Substitutions in a nanobody against an Mrr domain protein

A leucine on a helix near the target's N-terminus sits at the centre of this binding site, touched by each CDR loop of the starting nanobody. The target is a type IV restriction endonuclease Mrr domain-containing protein from Gammaproteobacteria. All structures and binding outcomes described here are computed, and none is measured.

Target sequence: MVPTERALDLVMQVLSRRTFDYSDEKRCQVEIAEHFESLSLNVEREHNFGTGIGVCDFFFPQSGIVVETKAYKSWSKKQVYRQCERYCKQPSVTGLILATGKAQGLPAFIHGKPVRVYQLGRSALQ

Starting nanobody: QVQLQESGGGLVQAGGSLTLSCAVSGLDFSLLNMGWFRQAPGKEREFVAAIKWDGGSTYYTDSVKGRFTISRDNAKNTVFLQMNSLKPEDTAVYYCAAQPGLARSPRRLRRSSGYWGQGTQVTVSS

Predicted complex (target, then binder):
Amino acid sequence: MVPTERALDLVMQVLSRRTFDYSDEKRCQVEIAEHFESLSLNVEREHNFGTGIGVCDFFFPQSGIVVETKAYKSWSKKQVYRQCERYCKQPSVTGLILATGKAQGLPAFIHGKPVRVYQLGRSALQ
Amino acid sequence: QVQLQESGGGLVQAGGSLTLSCAVSGLDFSLLNMGWFRQAPGKEREFVAAIKWDGGSTYYTDSVKGRFTISRDNAKNTVFLQMNSLKPEDTAVYYCAAQPGLARSPRRLRRSSGYWGQGTQVTVSS
């Protein structure tokens, strides 16, 4: 059994291998989706957690990891935190990555689930 | 740059043994599923063996079960294929392949996705 922390490390590594256009949130999501598909990742786009909770951008059903994107000019930091919190409350969620174009601090854990921030705009590792 | 480099191929008589190696650089090897595929002239590439990133799951095509053993050494960033009791039908170019640990089945990895080596020739004479 692979621990959640290793699954988070894997998704962070995958994200680091390509740059994404984060000037537009929809464009960013499309480019991330294309990258995940090019690697045959088992991921659900726009996973619906139900009324009152929300639809996350990417959900890895086997590991329970959420990836949520926030592009350059989208949301207040408080709104982003509350959205991440709603997802981390869900029993099916084991961990979360916020992929963001803005500086955003998150605690290391939300509702006991490990959380990471991936900074969009990093150069891809070659 | 991600690189997969196979070695250990060659000419061997039927009944003999070879060990193939594949060294991986440019990625955290411990986060990868690793596999071996082979392609004989005029035939489609076929799955041979895979080992998942968790170290506990291995898979083999039926024709090699009991004769081939896949293993990995994460400290050396290397996957191995021990091939025993070789038959002329095992003659092919053998390719090392890698995919992220959360990817779909390693048996179905396409040439257009994942990471691939250049191949090493194995020739089994009668």
């Amino acid at each position: 059994m692979v621990p959640t922390e290793r699954a988070l490390d894997l998704v962070m590594q995958v994200l680091s291998r390509r740059t994404f256009d984060y000037s537009d949130e929809k464009r960013c999501q499309v480019e991330i989706a294309e990258h995940f598909e090019s690697l045959s990742l088992n991921v659900e786009r726009e996973h619906n957690f139900g009324t009152g909770i929300g639809v996350c951008d990417f959900f890895f059903p086997q590991s329970g990891i959420v990836v949520e994107t926030k592009a350059y000019k989208s949301w207040s930091k408080k709104q982003v935190y509350r959205q991440c919190e709603r997802y981390c409350k869900q029993p099916s969620v084991t961990g979360l990555i916020l992929a963001t174009g803005k500086a955003q601090g998150l605690p290391a854990f939300i509702h006991g689930k490990p959380v990471r921030v991936y900074q969009l705009g990093r150069s891809a590792l070659q | 740059q991600v690189q997969l480099q196979e070695s250990g191929g060659g000419l061997v008589q039927a009944g003999g043994s070879l060990t193939l190696s594949c060294a991986v650089s440019g990625l955290d090897f411990s986060l990868l599923n690793m596999g071996w595929f082979r392609q004989a002239p005029g035939k489609e590439r076929e799955f041979v063996a895979a080992i998942k990133w968790d170290g506990g799951s291995t898979y083999y095509t039926d024709s090699v079960k009991g004769r081939f053993t896949i293993s990995r050494d994460n400290a050396k960033n290397t996957v191995f294929l021990q091939m025993n009791s070789l038959k002329p039908e095992d003659t092919a170019v053998y390719y090392c392949a890698a995919q992220p640990g959360l990817a779909r089945s390693p048996r179905r990895l396409r040439r257009s996705s994942g990471y691939w080596g250049q191949g090493t020739q194995v020739t089994v004479s009668s």

Numbering runs sequentially along each chain, without an antibody scheme. The central leucine is target L10, and binder L31, W53, P100 and L102 gather around it. CDR3 also follows a target loop, where binder L102 and R104 form backbone hydrogen bonds with target N42 and S40, respectively. Each variant is made from the incumbent, the best design so far, and compared with it.

The substitution L102->V in CDR3 is predicted to weaken binding greatly. Leucine rests against target L10 and S63, whereas the valine variant has no reliable pose. Valine is shorter and branches next to the backbone, so it may fall short of that surface or disturb the backbone pairing with target N42.

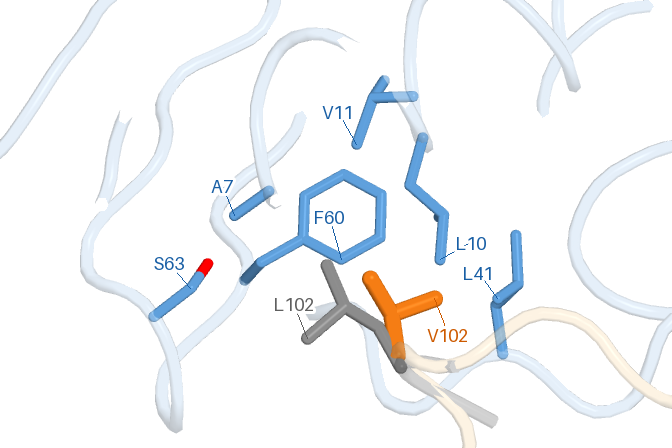
L102->V overlaid on the incumbent's pose, with the old side chain gray, the new one orange and target residues, including L10, F60 and S63, blue. Here and below, any dashes link polar atoms that lie close in one sampled model; only those that persist from model to model count as bonds in the text.

With D28->S in CDR1, predicted affinity decreases. Aspartate bonds to target Q13 through its backbone, and the serine variant cannot be placed with confidence. Serine could offer the same backbone bond, so the contacts do not explain the loss.

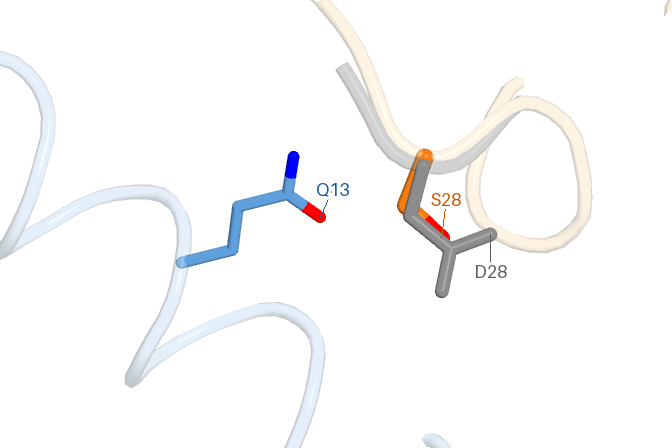
D28->S beside target Q13.

L102->G sharply lowers predicted affinity, and no dependable pose emerges. Glycine removes the side chain that covers target L10 and S63. It probably also loosens the stretch of backbone that pairs with target N42.

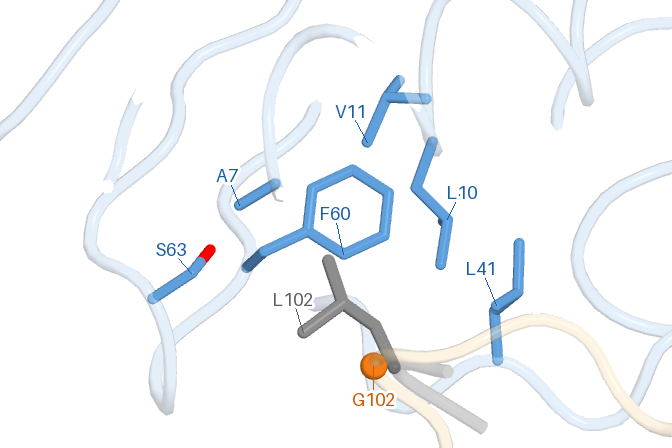
L102->G overlaid on the incumbent's pose near target L10, F60 and S63.

Together, P100->I/L102->S/R104->L are predicted to weaken binding severely. In the incumbent, binder P100 and L102 cover hydrophobic surface around target L10, and R104 forms a salt bridge with target E37. The variant's placement is uncertain. Losing both nonpolar bulk and a positive charge is a plausible cause, though the effects cannot be separated.

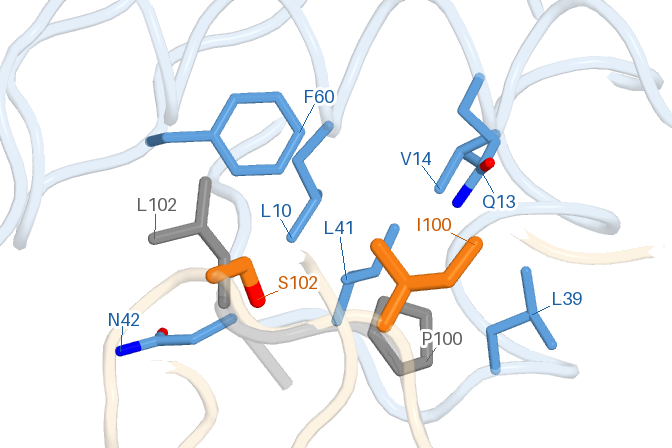
L102->S and P100->I overlaid on the incumbent's pose near target L10, V14, L41 and N42.

L109->F in CDR3 is predicted to strengthen binding, and this variant becomes the incumbent. Neither side chain keeps a steady contact with the target. Nearby, however, binder R110 gains a salt bridge with target E37 and a hydrogen bond to S40, and binder S113 bonds to the backbone of target S38. Binder Y115 loses its contact with target L39. The ring may act indirectly, settling the loop so that its neighbours face the target.

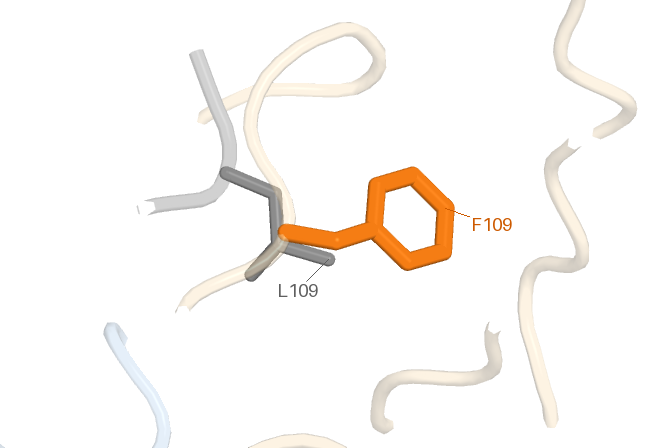
L109->F, with no target residue close enough to draw.

Predicted affinity increases with D28->P, which is carried forward alongside F109. Proline lies against target Q13 in place of the earlier backbone hydrogen bond. Binder L27 and L31 lose contact with that glutamine, and binder P100 with target V14, so added contact is an unlikely explanation. Proline restricts the backbone and may hold CDR1 in a suitable shape.

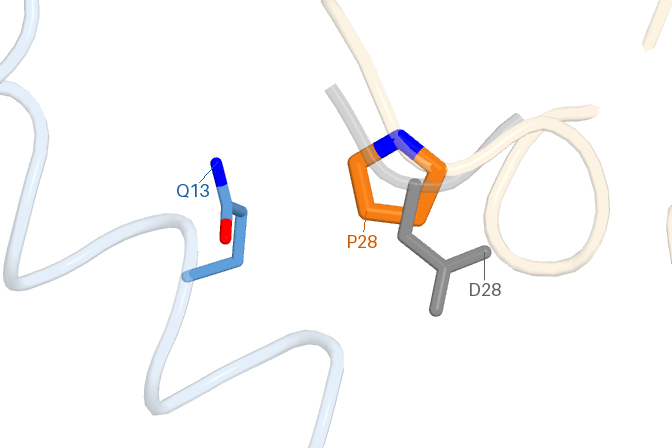
D28->P beside target Q13.

The variant L31->F/P100->Y/Y115->A is predicted to bind more strongly and takes over as incumbent. In CDR1, F31 keeps the contacts with target D9 and L10 and trades R6 for Q13. In CDR3, Y100 lies on target L10, V14 and L39, where proline reached L10 and L41. Binder Y115 only grazed target R17, and alanine there makes no lasting contact. The backbone of binder A103 also gains a hydrogen bond to target Q62. The larger aromatic rings may cover the helix better, but no single substitution can take the credit.

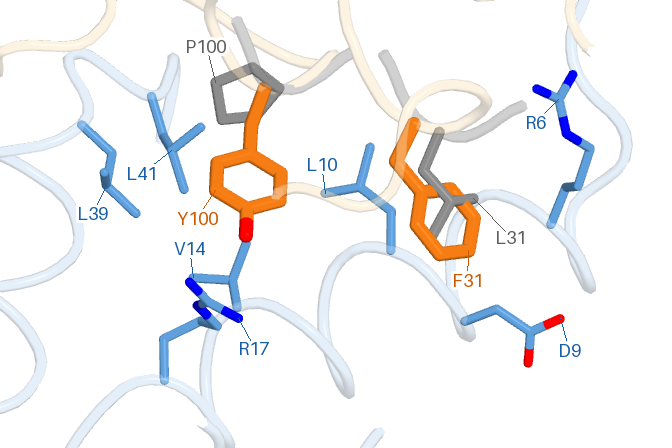
P100->Y and L31->F among target D9, L10, V14 and L39.

P28->T leaves predicted affinity about the same, so proline stays. Threonine forms a hydrogen bond to target Q13 where proline simply rests against it. A polar bond and a rigid nonpolar contact appear to be comparable ways of meeting this glutamine.

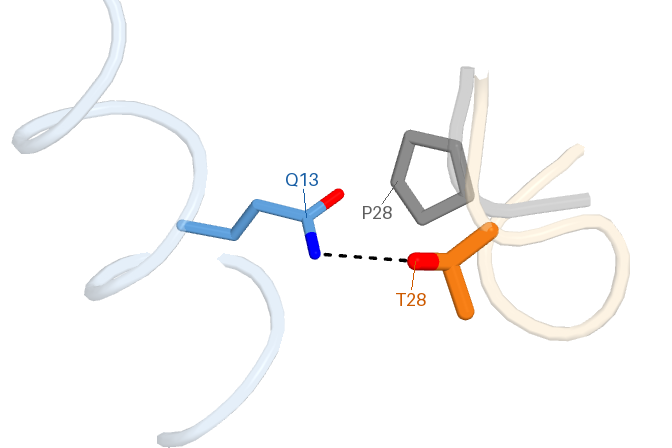
P28->T beside target Q13.

For F31->M/Y100->R/R110->K, predicted affinity falls steeply, and the bound arrangement is uncertain. The variant removes the aromatic rings of F31 and Y100 from target L10 and alters the side chain that pairs with target E37. Placing a charged arginine by target V14 and L39 is probably costly, although it is not tested alone.

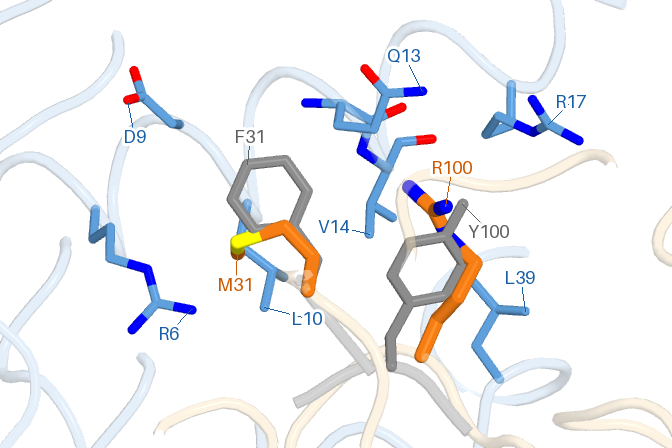
Y100->R and F31->M overlaid on the incumbent's pose near target L10, Q13, V14 and L39.

W53->P/Y100->F/R104->P is predicted to weaken binding greatly. In the incumbent, W53 of CDR2 spreads across target V2, R6, A7 and L10, while binder R104 bonds to target E37, S40 and L41. The variant finds no trustworthy pose. Proline supplies neither a broad ring, a charge nor a backbone NH, so the result says little about the milder change at position 100.

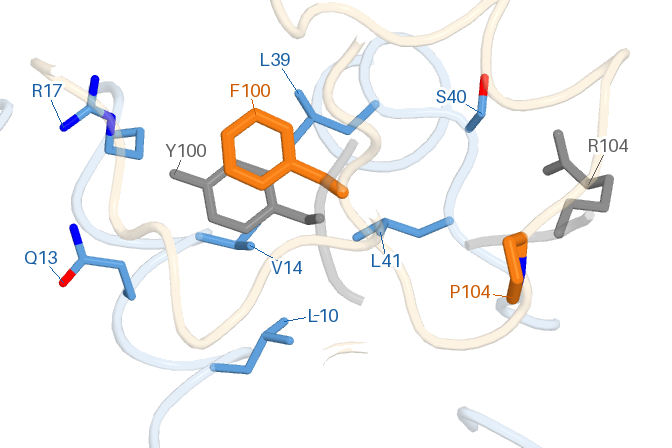
Y100->F and R104->P overlaid on the incumbent's pose near target V14, L39, S40 and L41.

W53->F/A103->Y/R104->L brings a large decrease in predicted affinity. It shrinks the ring lying on target R6 and L10, adds bulk where the binder backbone meets target Q62, and removes a charge that pairs with target E37. Any of these could matter, and there is no reliable pose to distinguish them.

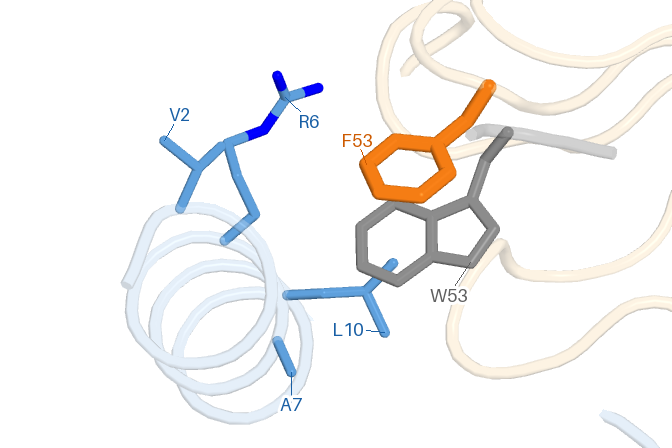
W53->F among target V2, R6, A7 and L10.

With G26->L in CDR1, predicted binding is essentially unchanged, and the incumbent keeps glycine. The backbone hydrogen bond to target R17 disappears and leucine finds no steady partner, while binder S113 gains a bond to target S40. Either these changes offset each other or this edge of the site contributes little.

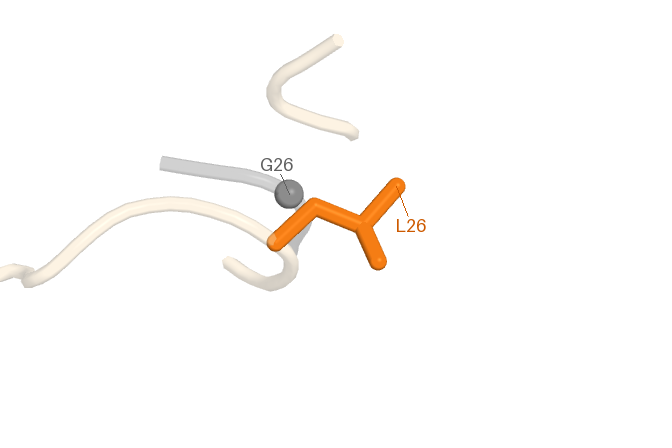
G26->L, with no target residue close enough to draw.

Predicted affinity drops sharply for P28->A/Y100->H/A103->Y, which cannot be positioned with any certainty. Alanine gives up proline's rigidity beside target Q13, and histidine offers a smaller, more polar ring to target L10, V14 and L39. Tyrosine at binder position 103 again accompanies a loss, but again in company with other substitutions.

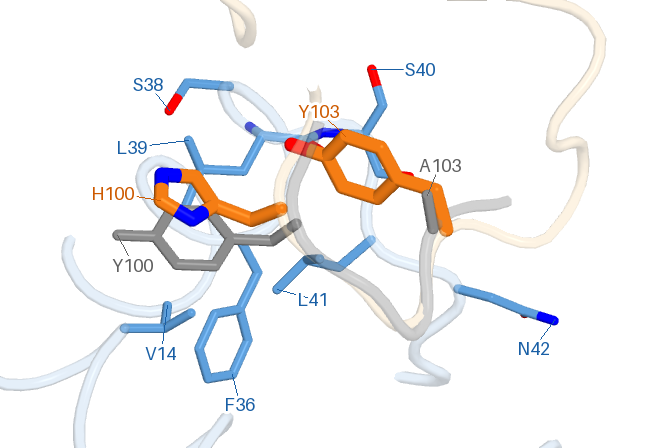
Y100->H and A103->Y overlaid on the incumbent's pose near target V14, L39, S40 and L41.

L102->I is predicted to weaken binding greatly. Isoleucine keeps the backbone bond with target N42 and still touches L10 and F60, but it exchanges target S63 for L41. Binder A103 loses its bond to target Q62, while binder S113 gains contact with target S40. These modest shifts hardly account for so large a loss. Since valine also fares poorly, branching next to the backbone may fit badly here.

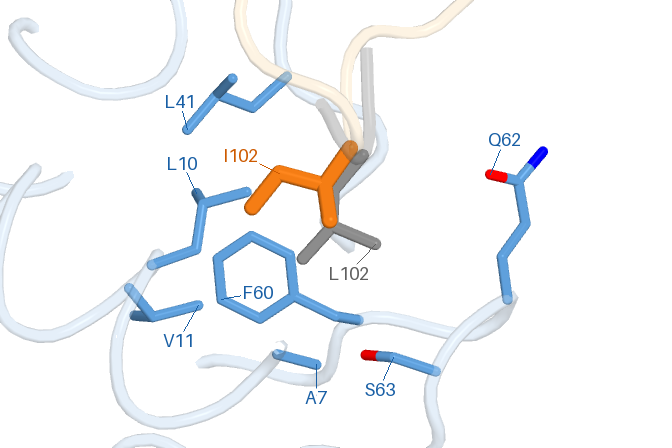
L102->I among target L10, L41, F60, Q62 and S63.

Y100->I/L102->D/R104->S makes predicted binding far weaker and leaves the pose unresolved. Aspartate brings a negative charge to the position that faces target L10 and F60, where shedding water would probably be expensive. The ring over target V14 and the R104 salt bridge to target E37 go at the same time, so the cause may be shared.

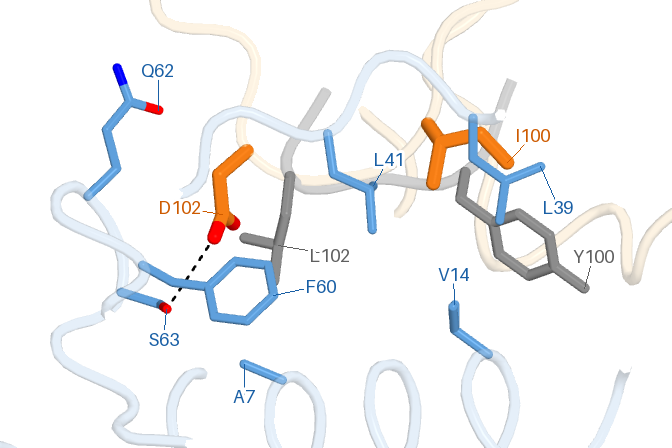
L102->D and Y100->I near target V14, L39, L41 and F60.

The best design overall carries D28->P/L31->F/P100->Y/L109->F/Y115->A. Its interface is modelled with confidence, and it is predicted to bind far more strongly than the starting nanobody.

Final nanobody: QVQLQESGGGLVQAGGSLTLSCAVSGLPFSFLNMGWFRQAPGKEREFVAAIKWDGGSTYYTDSVKGRFTISRDNAKNTVFLQMNSLKPEDTAVYYCAAQYGLARSPRRFRRSSGAWGQGTQVTVSS

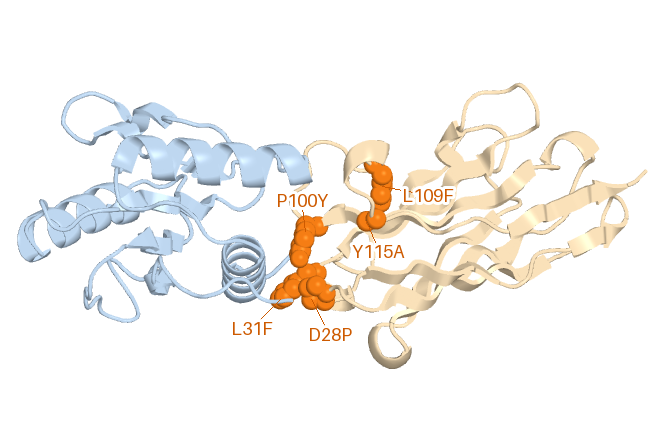
The final complex, with the target pale blue, the binder pale orange and the side chains that differ from the start as orange spheres.

The predictions favor a binder that surrounds target L10 with large hydrophobic side chains: aromatic rings at binder positions 31, 53 and 100, and leucine at 102. The evidence is most direct for L102, where valine, isoleucine and glycine each cause a large predicted loss. Support for the rings comes from combined substitutions. Beside this patch, the favored design pairs its CDR3 backbone with target S40 and N42, keeps a small alanine at 103, and directs R104 and R110 toward target E37, apparently with indirect help from binder F109. Proline or threonine suits binder position 28, opposite target Q13, and position 26 tolerates leucine. The predictions argue against shortening L102 or moving its branch point. Less directly, they also disfavor charges facing the hydrophobic patch, bulk at 103 and the loss of R104.